# Editing a nanobody against a Virgisporangium P-domain protein

The target is a proprotein convertase P-domain-containing protein from Virgisporangium, possibly a single domain of it.

Target sequence: ASKVTNAASGSPNKLVFTGNIKPTGTPAGTTVYIINPTVLPIADRATVESPITVANAAGNGSRTAQVKVSARHTDRGDLAVFLIAPDGTQYTLKTATSGDDVANLNAAYTVDLSGEVRAGTWKLRVQDQFAGDTGTLDTWNLTI

Starting nanobody, numbered sequentially along the chain: EVQLVESGGGLVQAGGSLRLSCVASGIIDYDYYYAWYRQPPGNERDWVATIFGDVTYYADSVKGRFTVSRDNAKNTLYLQMNSLEPEDTATYYCWDGENFIWGQGTLVTVSS

Predicted structure:
Amino acid sequence: ASKVTNAASGSPNKLVFTGNIKPTGTPAGTTVYIINPTVLPIADRATVESPITVANAAGNGSRTAQVKVSARHTDRGDLAVFLIAPDGTQYTLKTATSGDDVANLNAAYTVDLSGEVRAGTWKLRVQDQFAGDTGTLDTWNLTI
Amino acid sequence: EVQLVESGGGLVQAGGSLRLSCVASGIIDYDYYYAWYRQPPGNERDWVATIFGDVTYYADSVKGRFTVSRDNAKNTLYLQMNSLEPEDTATYYCWDGENFIWGQGTLVTVSS
């Protein structure tokens, strides 16, 4: 069954729900899918962190965990993106790339989180590493 | 490529109701995350409601007044907005979280 946990704007996690999206051929535990829908500005040369708290979920993350990120930005190449596990372990999802001046970042990243206890506060860290541009982190979600 | 087109916005007096529609050019899929957001004038977008499978979630400010639903045969998402307040004035956007697509928005103005 799904569980919804809502918080005030700028707070951790707006939604928590669970589901088993691979029931056939995969005898796995309950997959947890959490969305942080809070929009955060990304100031020029700034770092923002957006949290997702995974509550009431036993066990470790998936080998095929997914992080989906949507950010509006004039040059997506300015952005570096990291996932921070509850124990502080950092996973690099995207490095900044000079010369990539395509607007907006919309991406799904697969990351092996099987070594991580999944309960706790995960953070998406987005860094604008080059001068001249700003944007917003619109939403992200974690499937673990 | 999937496109989303919102409609149904307009001017309404406080206490009134509106139903917004979001028509997708592709199939509305049970296993996909879809949401409504709104952007008040001069402010950032805020989350309103989410539908994923048969489960719906709402921001505290709209619980009990707004209902999100879908009609997969028509590839359409709906936002039923009741008991509207001036604070609900915003451009409303639908969001397809699988394809990373925002709609173009539909303006709702609630007058006192």

All structures here are predicted, and each verdict on binding is computed from them rather than measured.

## The aromatic side chains of the CDRs

What happens when two of the binder's phenylalanines change together, in F52Q+F100Y? The variant is predicted to be deleterious. In the starting design, Phe52 in CDR2 lies against the target's Phe17 and Tyr33, while Phe100 in CDR3 rests on its Lys68, Asn106, Ala107 and Ala108. Both edits add polarity, and the binder no longer settles into a reliable position, but neither edit can be blamed alone.

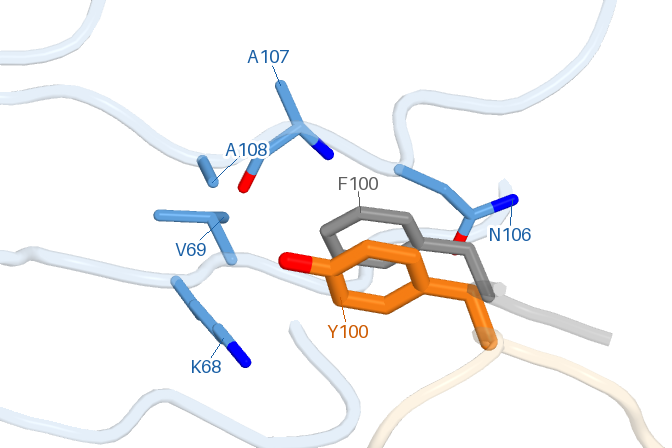
The F100Y edit near the target's Lys68 and Asn106 to Ala108, with the old side chain in gray, the new one in orange and target residues in blue. Here and below, any dashes link polar atoms that lie close in one sampled model; only those that persist from model to model count as bonds in the text.

Does removing a single hydroxyl from CDR2, with Y57F, matter? This edit is predicted to be beneficial, and it becomes the best design so far. Tyr57 touches the target's Val4, Leu15 and Phe17, whereas Phe57 keeps only Phe17. The contacts do not explain the gain, though a less polar side chain may suit these nonpolar neighbors.

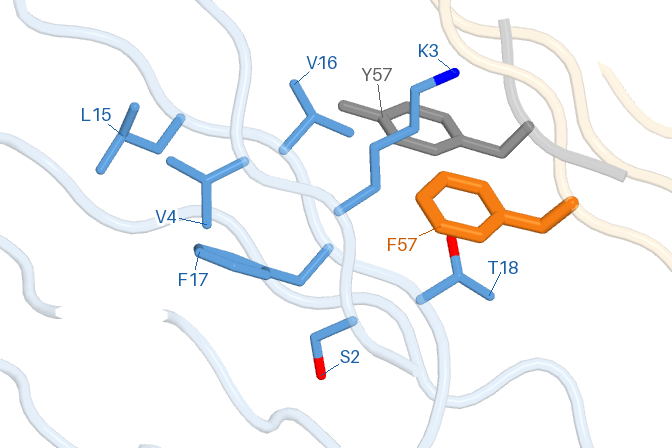
Y57F beside the target's Val4, Leu15 and Phe17.

Building on Phe57, how does an acid fare in CDR1, with Y33E? The predicted effect is deleterious. The binder's Tyr33 leans on the target's Ile35. Glu33 keeps that contact and adds a hydrogen bond to the target's own Tyr33, but the framework's Tyr37 loses its bond to the backbone of the target's Pro37. A charge beside isoleucine is probably a poor substitute for a ring.

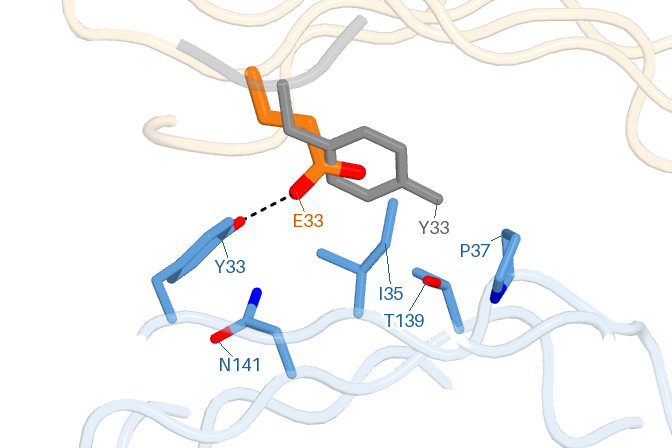
Y33E with the target's Tyr33, Ile35 and Pro37.

What about a small nonpolar residue there, as in Y33A? It is predicted to be strongly deleterious. Alanine gives up Ile35 and only grazes the target's Tyr33, and the binder's Trp95 comes away from the target's Ser70. Position 33 seems to need bulk, perhaps also to brace the rest of the interface.

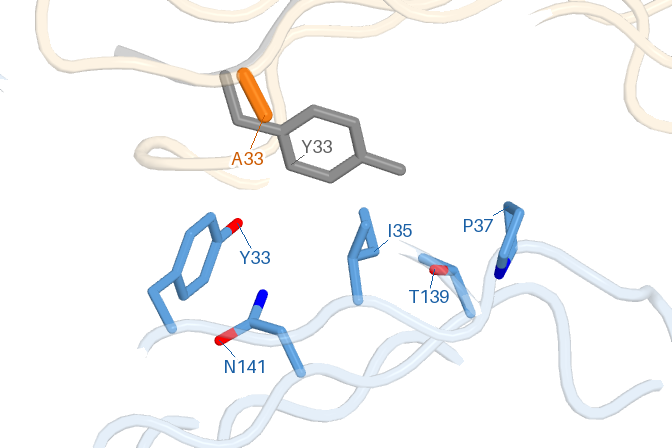
Y33A with the target's Tyr33, Ile35 and Thr139.

How does CDR3 respond to F100S? This variant is also predicted to be strongly deleterious. Phe100 covers the target's Lys68, Ser70, Asn106 and Ala107, and with serine no dependable binding arrangement emerges. A broad ring can lie along a lysine's hydrocarbon stem and over small neighbors, which serine is probably too short and polar to do.

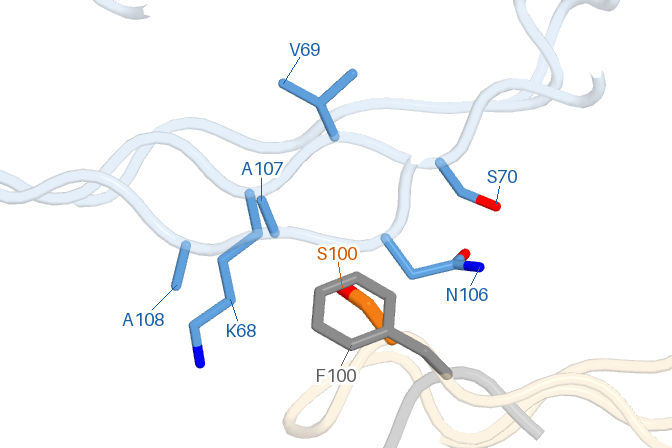
F100S among the target's Lys68, Ser70, Asn106 and Ala107.

What if both CDR2 rings become aliphatic, in F52I+F57L? The pair is predicted to be beneficial and is carried forward. Phe52 touches the target's Tyr33, and Ile52 reaches Ile35 as well, while position 57 trades the target's Phe17 for Lys14 and Ile35. As the binder shifts, its Thr50 also meets Ile35, its Tyr33 meets Thr139, and its Val55 meets Ala7. Branched side chains gathering around Ile35 plausibly make a snugger hydrophobic cluster, although the credit belongs to the two edits jointly.

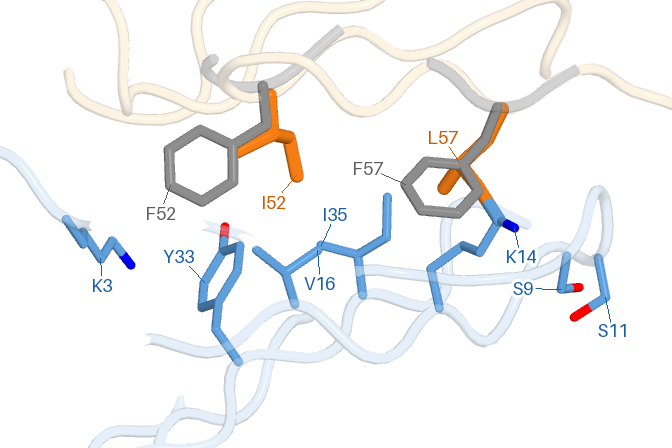
F52I+F57L around the target's Lys14, Tyr33 and Ile35.

## The surface around the target's Lys68 and Ile35

What does giving a CDR3 glycine a side chain do, in G97D? It is predicted to be beneficial, so Asp97 joins Ile52 and Leu57 in the best design so far. Gly97 hardly meets the target's Lys68. Asp97 hydrogen-bonds to that lysine through its backbone and also bonds to the target's Asn141, while the binder's Val55 lets go of Ala7. A short polar residue seems to fit this polar patch.

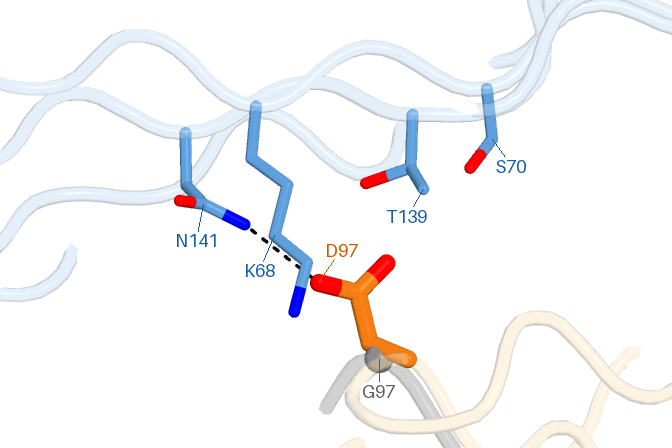
G97D near the target's Lys68 and Asn141.

And what about filling out a CDR2 glycine, with G53W? Here the prediction is deleterious. Gly53 only brushes the target's Lys3, and Trp53 finds Val16, but the binder moves. Its Tyr33 leaves the target's Thr139, its Ile52 leaves Ile35, and its Tyr37 loses a hydrogen bond to the backbone of Asp138. The large ring may gain its contact by pushing the rest out of register.

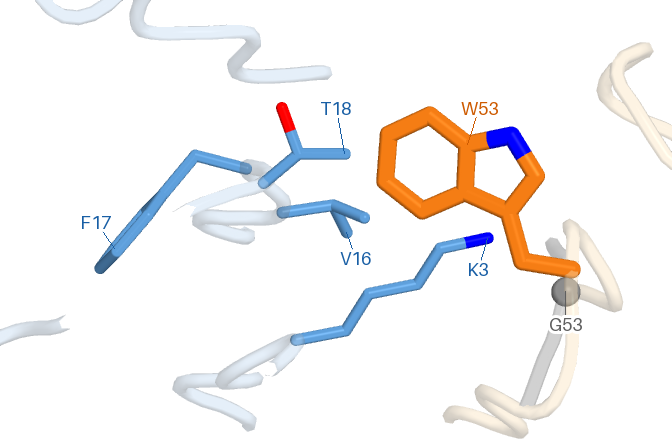
G53W beside the target's Lys3 and Val16.

How does a long, positive side chain do in CDR1, with Y33R? A strongly deleterious effect is predicted. The binder's Tyr33 touches the target's Ile35 and Thr139 and hydrogen-bonds to the latter. Arg33 instead contacts and bonds to the target's Tyr33, with its charge close to Lys68. The binder shifts, its Ile52 and Leu57 both leave Ile35, and its Tyr37 loses the bond to Asp138. Charge repulsion probably adds to the cost of losing the ring.

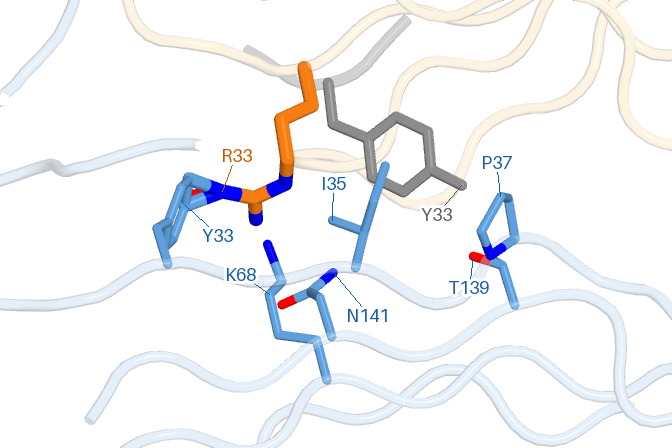
Y33R with the target's Tyr33, Ile35, Lys68 and Thr139.

## CDR2 and its surroundings

Does one extra carbon, in V55I, make a difference? The edit is predicted to be neutral and is not kept. Val55 skims the target's Thr5 and Asn6, while Ile55 sits against its Val4 and Phe17. The new nonpolar contacts bring no clear gain, which suggests that this position is peripheral.

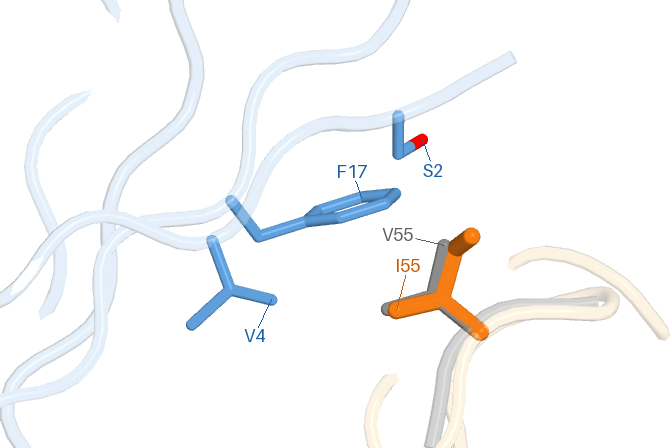
V55I near the target's Val4 and Phe17, with the old binder laid onto the new pose.

What comes of removing the charge next door, with D54S? This too is predicted to be neutral, and Asp54 stays. Neither side chain makes lasting contact with the target, so there is probably little to win or lose.

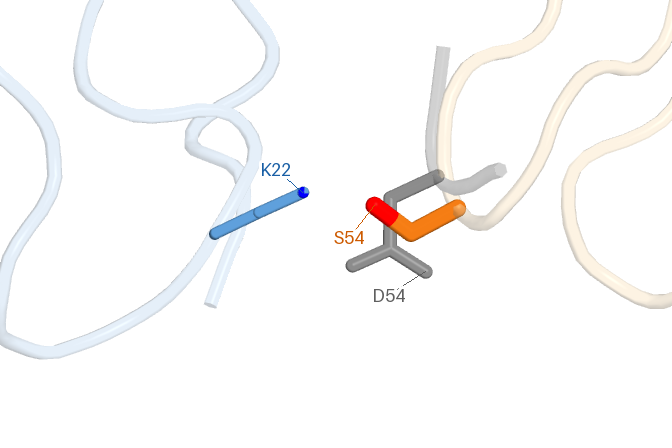
D54S with the target's Lys22.

What if the binder's Thr50 turns fully hydrophobic, in T50I? The predicted result is neutral, leaving the best design so far unchanged. Thr50 touches the target's Ile35, and Ile50 adds Pro37. The binder shifts so that its Asp97 presses against the target's Lys68, but its Ile52 and Leu57 leave Ile35 and its Tyr37 loses the bond to Asp138. Gains and losses appear to cancel, so those lost contacts need not be decisive.

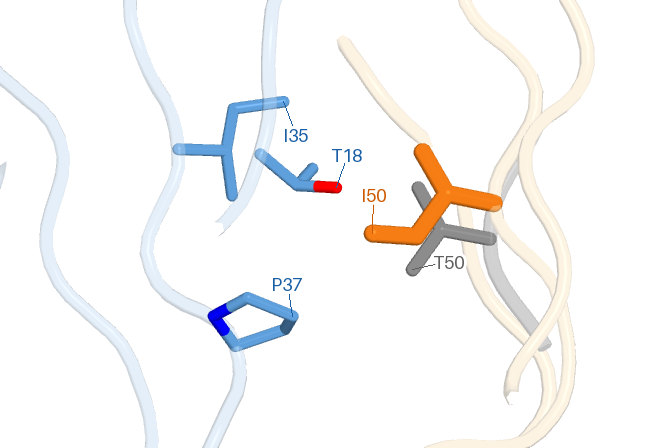
T50I against the target's Ile35 and Pro37.

## Contacts across the three CDR loops

How does L57Y+D97V fare, restoring a tyrosine in CDR2 and putting valine in CDR3? The combination is predicted to be strongly deleterious. It replaces Leu57, which rests on the target's Ile35, and Asp97, which bonds to Lys68 and Asn141, and no trustworthy complex is modelled. Tyrosine may crowd the cluster, or valine may sit badly among polar partners; this variant cannot tell the two apart.

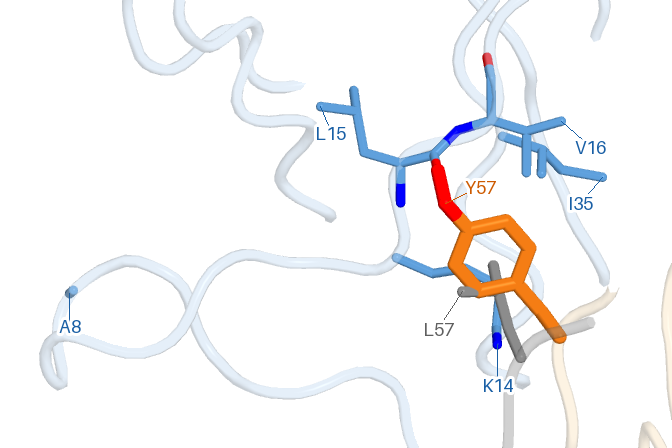
L57Y near the target's Lys14 and Ile35.

Can a ring stand in for a CDR1 charge, in D31Y? The swap is predicted to be neutral and is not adopted. Asp31 forms a salt bridge with the target's Lys3, and Tyr31 lies against the same residue. Lysine offers both a charged tip and a nonpolar stem, and either seems to serve here.

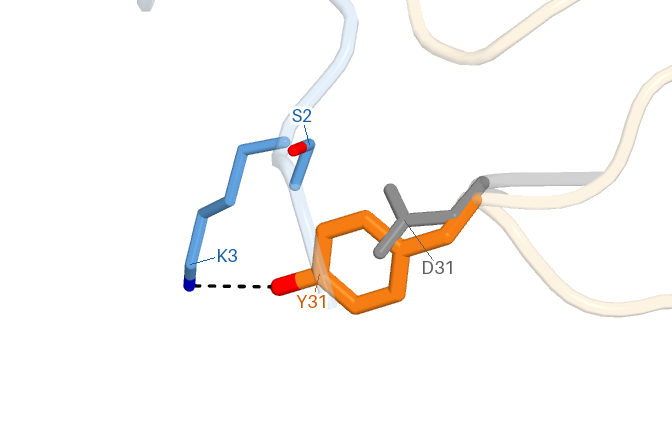
D31Y beside the target's Lys3.

What follows from shrinking position 57 and enlarging position 97, in L57A+D97Y? This pairing is predicted to be deleterious. Ala57 leaves the target's Ile35 for Thr18, and Tyr97 swaps the bonds to Lys68 and Asn141 for contact with Ile35. In the shifted complex, the binder's Tyr33 abandons Thr139 for the target's Lys14 and Tyr33, its Trp47 meets Thr18, and its Tyr37 loses the bond to Asp138. The new contacts apparently fail to repay the old, and either edit could be responsible.

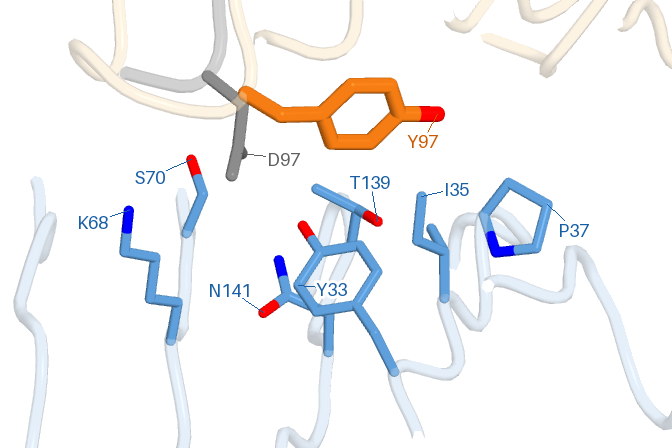
D97Y among the target's Ile35, Lys68 and Asn141.

What about two conservative edits, Y30F+D97N? Together they are predicted to be neutral, and neither is retained. In CDR1, Phe30 touches the target's Lys3 just as Tyr30 does. Asn97 keeps the backbone bond to the target's Lys68 but drops the bond to Asn141. Unless the edits offset each other, neither that bond nor the charge at position 97 appears essential.

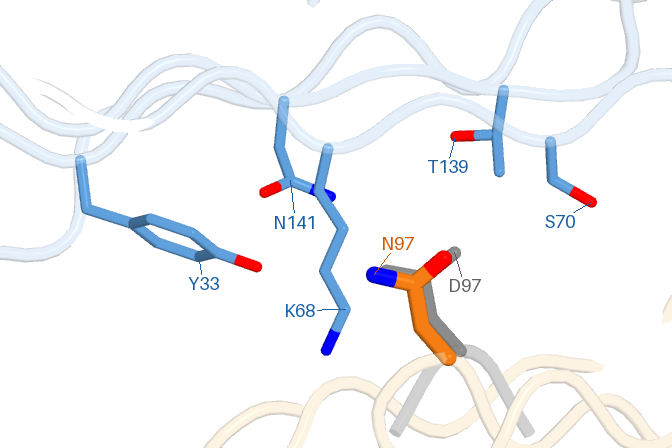
D97N near the target's Lys68 and Asn141.

How does a larger ring do in CDR3, with F100W? It is predicted to be neutral, so Phe100 remains. Both residues cover the target's Lys68, Asn106 and Ala107. Set beside the serine variant, this suggests that the site wants a broad ring but gains nothing from extra size.

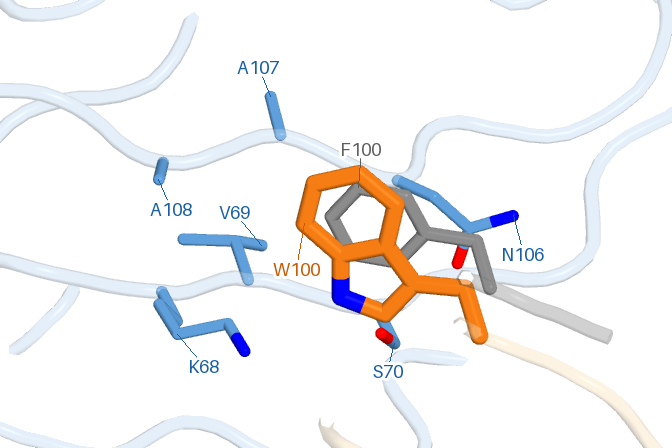
F100W over the target's Lys68, Asn106 and Ala107.

## What this target wants

The best design overall carries F52I+Y57L+G97D. It has a confidently modelled interface and is predicted to bind far better than the starting nanobody.

Final sequence: EVQLVESGGGLVQAGGSLRLSCVASGIIDYDYYYAWYRQPPGNERDWVATIIGDVTLYADSVKGRFTVSRDNAKNTLYLQMNSLEPEDTATYYCWDDENFIWGQGTLVTVSS

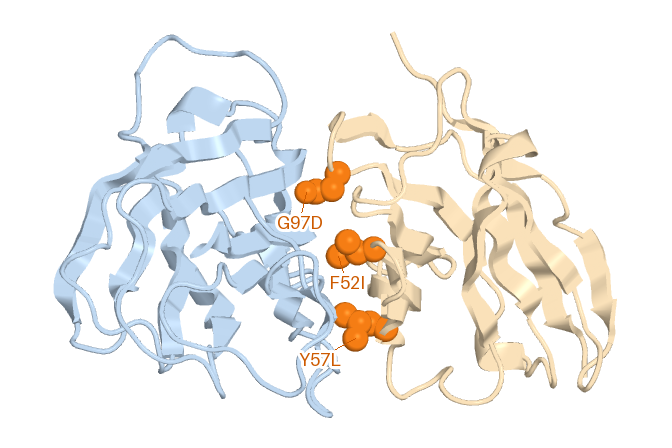
The final complex, with the target in pale blue, the binder in pale orange and side chains that differ from the start as orange spheres.

The predictions favor a hydrophobic cluster around the target's Ile35, with branched aliphatic residues at binder positions 52 and 57, supported by Thr50. They favor tyrosine at binder position 33, spanning the target's Ile35 and Thr139. Near the target's Lys68, they favor phenylalanine or tryptophan at position 100 and a short polar residue, aspartate or probably asparagine, at 97.

The binder's Glu98 forms a salt bridge with that lysine, and its Tyr37, Trp47, Trp95 and Trp102 add further contacts, but none of these is tested by an edit. Positions 31, 54 and 55, and probably 30, tolerate the changes tried without clear gain.

The predictions argue against a charged or tiny residue at binder position 33, serine at 100 and a bulky ring at 53. They also counsel caution in replacing Leu57 and Asp97 together, since both such variants are computed to bind less well.